# Side-chain changes in a minibinder against ribosomal protein bS18-alanine N-acetyltransferase

The target was [ribosomal protein bS18]-alanine N-acetyltransferase, the enzyme that acetylates the N terminus of bS18. The site combined an exposed face of β-sheet with a short, largely hydrophobic helical tail at the end of the target sequence.

Target sequence: MIRTMQASDVDSVAQIEKLVQTHPWSRQQFIESLNSYQCTVIELNSKVVGFCILQPVLDEANLLLMAVDPKMQGQGLGYELLSASIDQLKNEPVQIFLEVRESNKAAIGLYEKTGFHQIDLRRNYYPTQEGGRENAVIMVKTCTDDFASLF

Starting minibinder, 91 residues: SEETFVQRLKIAYVIRKIVGDKMPLTDEDDQEIIDVVMKYLADPTDENAEEIIELLRKLFVKYQGGDRGEFERGLEELRELLREIKEAREQ

All structures and binding effects described here were predicted by computation, not measured at the bench.

In the starting model, binder helix 1 lay across the target's sheet, over Phe97, His117 and Ile119, while helices 1 and 2 both met Phe147 and Phe151 of the target's tail. Each design was made from, and compared with, the best design so far, called the template.

## The sheet and the helical tail

The first design combined K10W and I34F, and it scored far below the starting template. Binder Lys10 had rested on target Ile119, and binder Ile34 on the tail's Phe147, Ala148 and Phe151. The variant could not be placed reliably on the target. Either ring may have been too bulky, but their effects could not be separated.

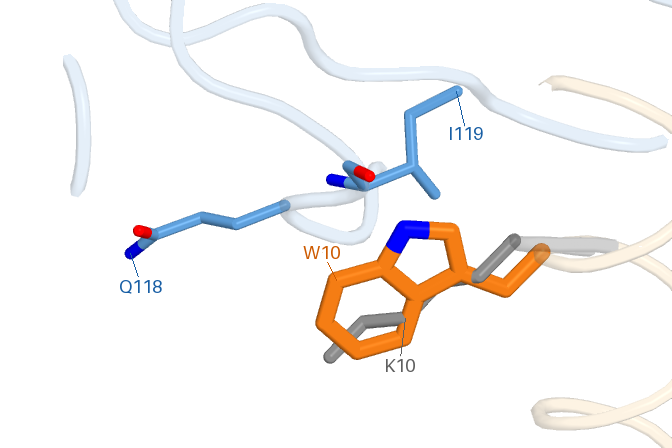
K10W, laid onto the template's pose near target Gln118 and Ile119, with the old side chain in gray, the new one in orange and target residues in blue. Here and below, any dashes link polar atoms that lie close in one sampled model; only those that persist from model to model count as bonds in the text.

With E2R and E77D, computed binding went down. Binder Glu2 had made a hydrogen bond to target His117, while binder Glu77, in helix 4, had sat near the like-charged target Asp120. Losing the hydrogen bond was a plausible cost, and aspartate retained the negative charge, but there was no dependable model of the complex to test either idea.

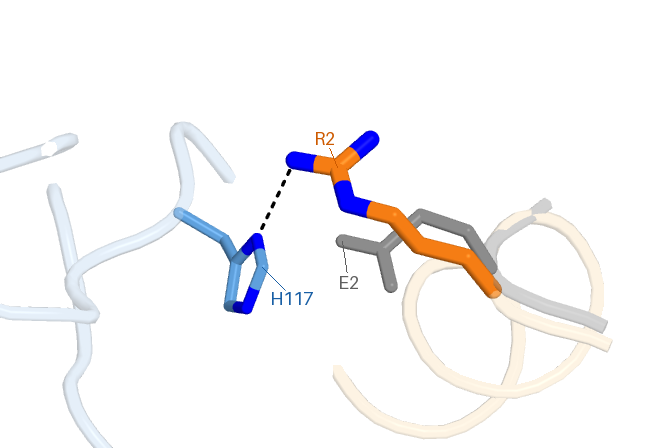
E2R beside target His117.

R8F together with D30R came out far ahead in the prediction, and this design became the template. In helix 1, Arg8 had touched target Phe147, whereas Phe8 reached both Phe147 and Phe151. In helix 2, Asp30 had only grazed target Phe151, whereas the longer Arg30 lay against it and Ala148.

The surrounding contacts shifted too. Binder Phe5 picked up target Phe147, and the binder's loop residue Leu25 met Phe151. Binder Val37 and Met38 left Phe147, and binder Arg16 left target Phe97. Fuller enclosure of the tail's aromatic rings probably explained the gain, though neither mutation could be credited alone.

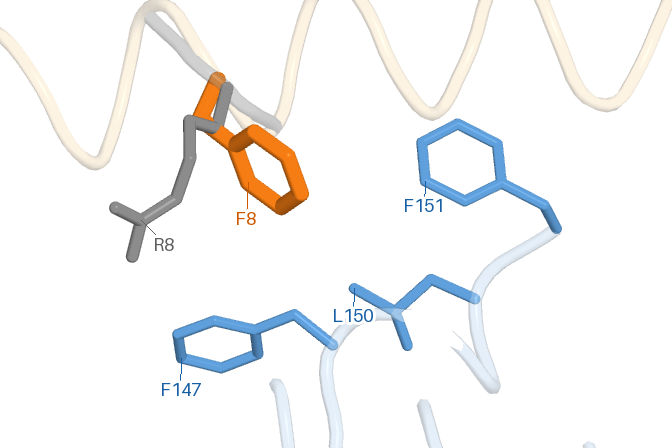
R8F with target Phe147, Leu150 and Phe151.

## Helix 1 across the sheet

The pair F5A and Y13I was computed to be strongly unfavorable. Binder Phe5 had bridged target His117 and Phe147, and binder Tyr13 had covered target Phe97, Ile119 and Asp120. No trustworthy binding arrangement emerged. Replacing both rings with smaller side chains presumably removed too much packing surface.

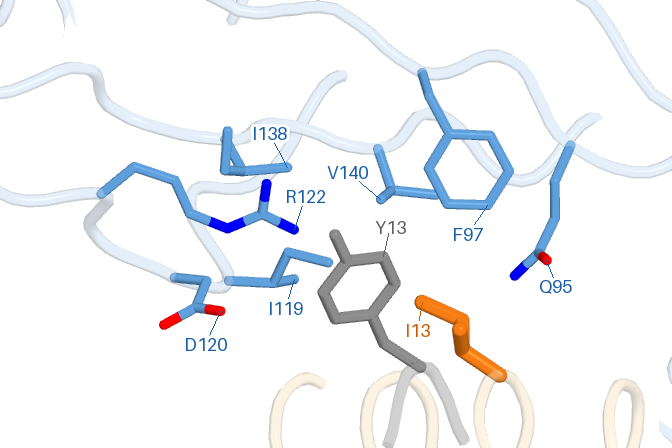
Y13I among target residues including Phe97, Ile119, Asp120 and Ile138.

A design carrying Y13R and K17I scored below the template. Binder Arg13 still lay on target Phe97 and Ile119, but it lost the packing against Asp120 and brought a positive charge close to target Arg122. Binder Lys17 had only brushed Asp120 in this template, and Ile17 found no stable partner. Repulsion and the missing ring may have outweighed a new contact between binder Leu9 and target Ile119.

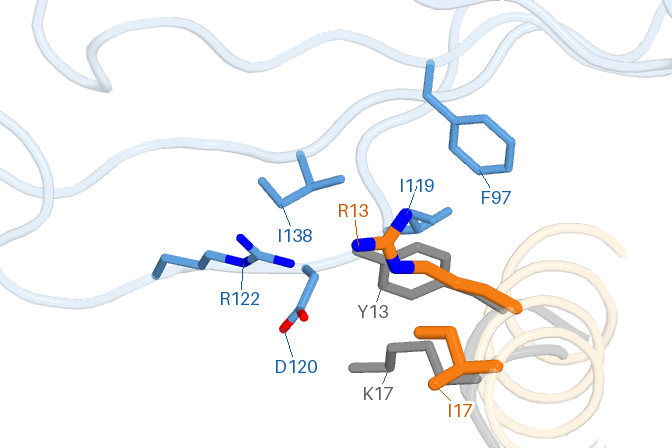
Y13R and K17I with target Phe97, Ile119, Asp120 and Arg122.

F5M with K10N sent computed binding down sharply. These mutations replaced the binder ring that had spanned target His117 and Phe147, and the lysine that had rested on target Ile119. Asparagine lacks lysine's long aliphatic stem and may have covered the isoleucine poorly. The complex was too uncertain, however, to show what either new residue did.

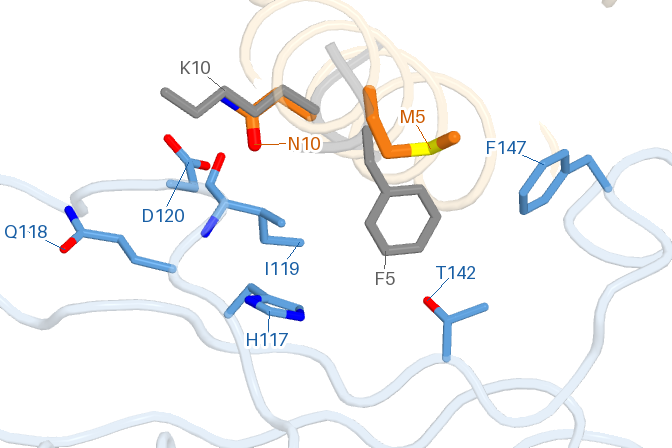
F5M and K10N near target His117, Ile119 and Phe147.

The single mutation V6W came out far behind in the prediction. Trp6 touched target His117, as valine had, but binder Phe5 and Leu9 both lost their contacts with that histidine, and binder Leu25 came off target Phe151. The large indole seemed to have kept its own contact at its neighbors' expense.

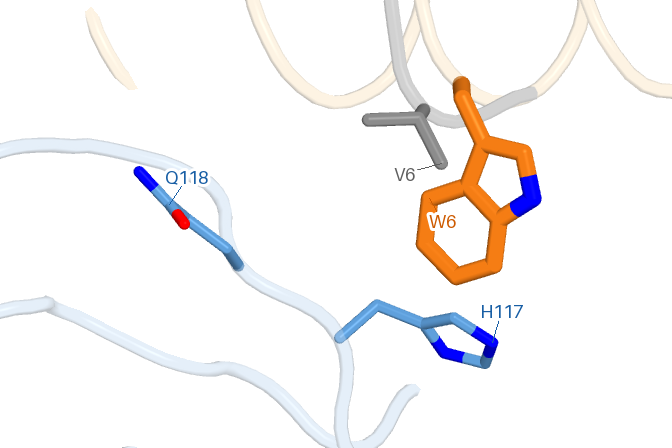
V6W beside target His117 and Gln118.

Combining L9Y and R16Q gave a design that scored far below the template. Binder Leu9 had sat against target His117 and Val140, and binder Arg16 against target Phe151. The prediction did not settle on a credible complex. Tyrosine may have been too large for the leucine's place, while glutamine gave up the charge that had paired with target Glu60 in the starting model.

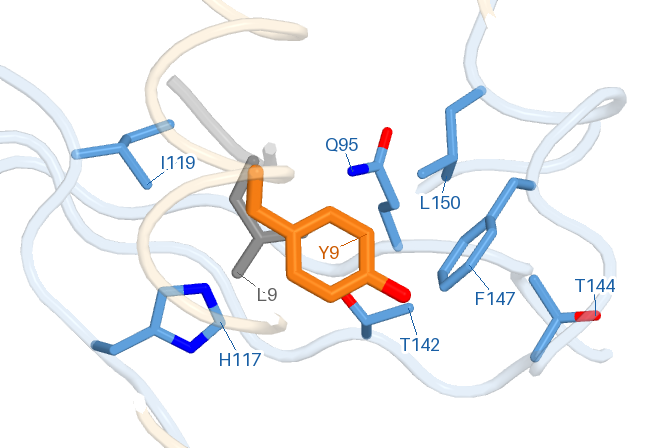
L9Y with target residues including Gln95, His117, Thr142 and Leu150.

## Helix 2 and the junction of sheet and tail

I34V alone was computed to be favorable and was carried into the template. Although a carbon smaller, binder Val34 kept the contacts with target Phe147, Ala148 and Phe151, and binder Phe5 gained one with target Thr142. The chains may have settled together a little differently, but the contacts at position 34 did not themselves explain the gain.

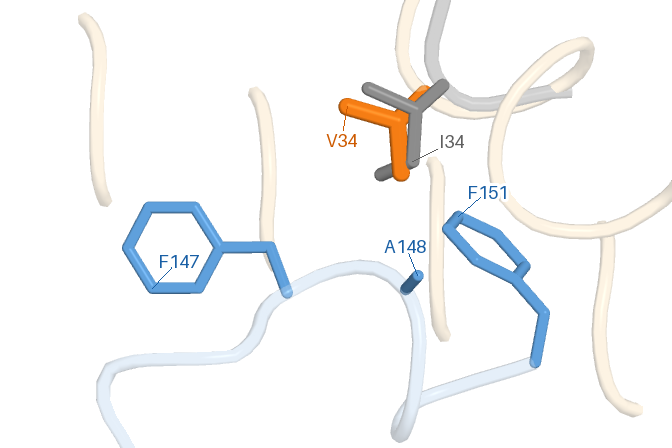
I34V against target Phe147, Ala148 and Phe151.

With L9R and I33E, computed binding went down steeply. Binder Arg9 formed hydrogen bonds to target Gln95 and Thr142 and touched Val140 and Leu150, but gave up leucine's contact with His117. Binder Glu33 stayed against target Phe151, putting a carboxylate where isoleucine had offered hydrocarbon.

Although binder Arg16 regained target Phe97, binder Glu2 lost its hydrogen bond to His117, and binder Leu25 and Arg30 both lost Phe151. The new hydrogen bonds probably could not repay the cost of placing charges in largely nonpolar surroundings.

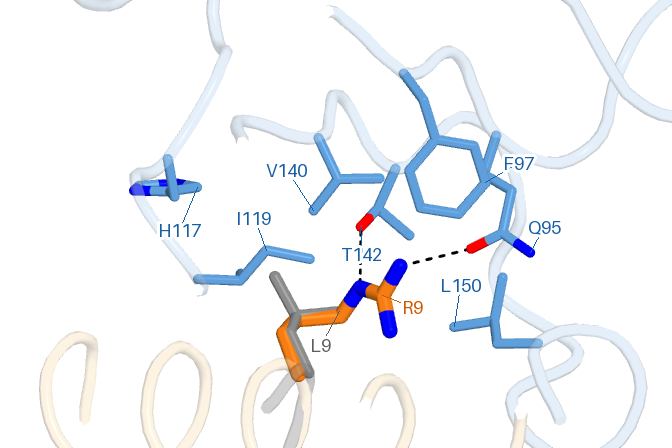
L9R with target Gln95, His117, Val140, Thr142 and Leu150.

I33R, by itself, scored far below the template. Binder Arg33 kept isoleucine's contact with target Phe151 and added a hydrogen bond to its backbone, and binder Val37 also reached that residue. However, binder Arg16 shifted from Phe151 to target Phe97, binder Leu25 lost Phe151, and binder Leu9 lost target Val140. Taken with the previous design, this suggested that position 33 suited a hydrophobic side chain better than either charge.

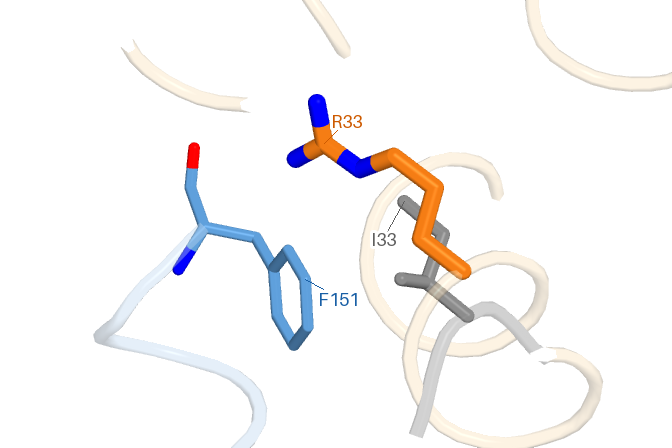
I33R beside target Phe151.

## The patch around target Phe97

Y13F with G65P left computed binding about level, and the template stood. Binder Phe13 kept tyrosine's contacts with target Phe97, Ile119 and Asp120, though not with Ile138. Binder position 65, in a loop, had no persistent contact with the target as either glycine or proline.

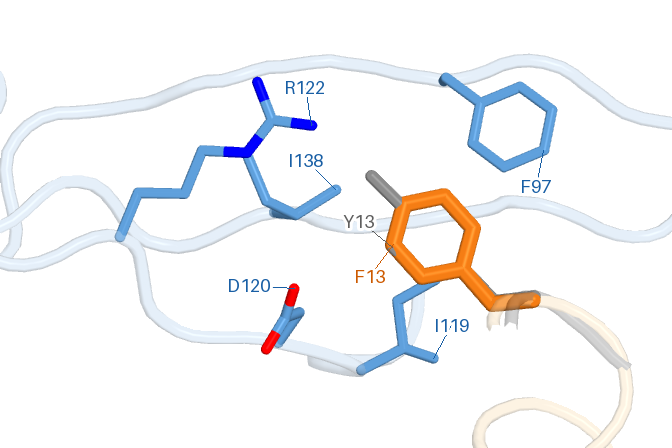
Y13F over target Phe97, Ile119, Asp120 and Ile138.

Y13F on its own also scored about the same as the template, so tyrosine stayed. The ring again held the same target residues and lost Ile138. The hydroxyl therefore appeared dispensable, and it was unlikely that G65P had masked an effect in the paired design.

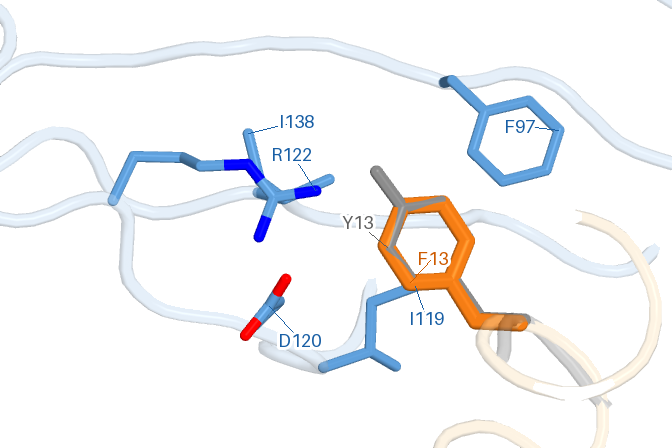
Y13F as a single mutation, with target Phe97, Ile119, Asp120 and Ile138.

## Around target Phe147 and Val140

F5L and V34L together came out ahead in the prediction and formed the new template. Binder Phe5 had touched target His117, Thr142 and Phe147, whereas Leu5 only skimmed His117. Binder Leu34 kept valine's partners, target Phe147, Ala148 and Phe151, and binder Val37 gained Phe151. A better fit of helix 2 against the tail may have outweighed the lost contacts, but neither mutation was tried alone.

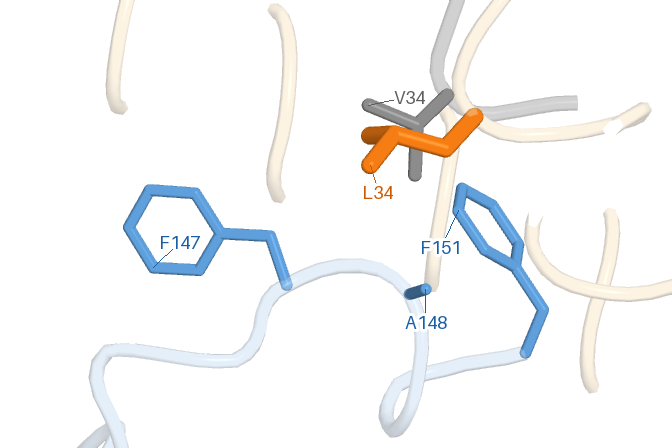
V34L against target Phe147, Ala148 and Phe151.

L9V paired with R30E was computed to be highly unfavorable. The shorter Val9 kept target Val140 but no longer reached His117, and binder Glu30 kept target Ala148 but lost Phe151. Binder Leu25 and Val37 also came away from Phe151, although binder Leu5 gained target Phe147. Thinner packing on both sheet and tail was the likely cause.

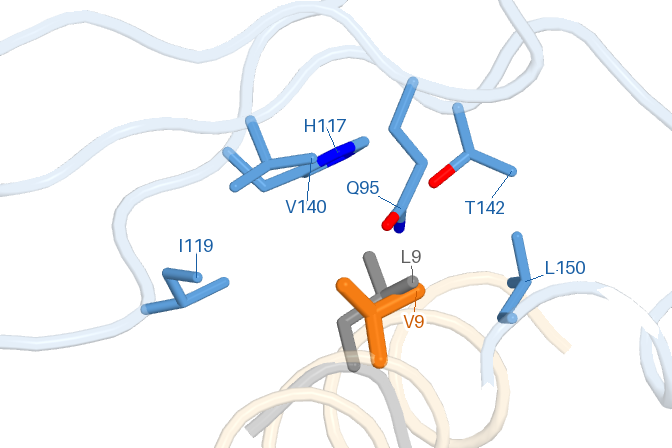
L9V with target His117, Ile119, Val140 and Leu150.

## The interface as a whole

The best design was the template produced by F5L and V34L. It differed from the start by F5L, R8F, D30R and I34L, scored far above it, and had a confidently predicted interface.

Final sequence: SEETLVQFLKIAYVIRKIVGDKMPLTDEDRQEILDVVMKYLADPTDENAEEIIELLRKLFVKYQGGDRGEFERGLEELRELLREIKEAREQ

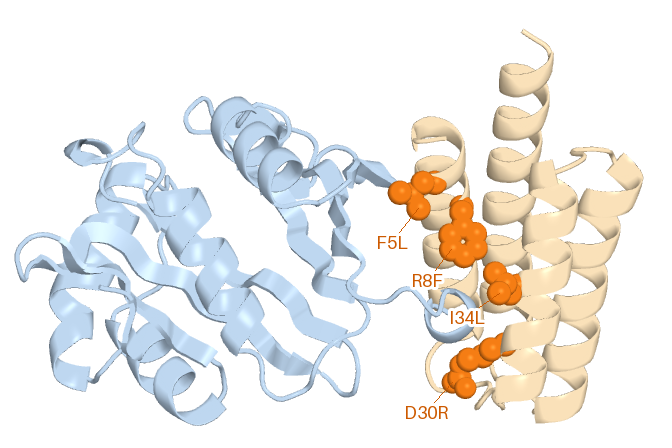
The final complex, with the target in pale blue, the binder in pale orange and side chains that differ from the start as orange spheres.

At the target's tail, the predictions favored a binder that enclosed Phe147 and especially Phe151. That meant an aromatic ring at binder position 8 together with a long arginine at 30, isoleucine at 33, and an aliphatic residue at 34, where valine improved on isoleucine and leucine did best alongside Leu5. Binder Ala12, Ile15, Leu25 and Val37 completed the enclosure, as did Arg16, which also formed a salt bridge with target Glu60.

On the sheet, the predictions favored a compact valine at binder position 6, a leucine at 9 spanning target His117 and Val140, and tyrosine or phenylalanine at 13 over target Phe97 and Ile119. The best design also retained Glu2 and Lys10, though neither was tested alone. The changes to avoid, by the same predictions, were a bulky ring at 6 and a charge at 33 and, less certainly because they came in pairs, large rings at 10 or 34, loss of the ring at 13, and a shorter, aromatic or charged residue at 9.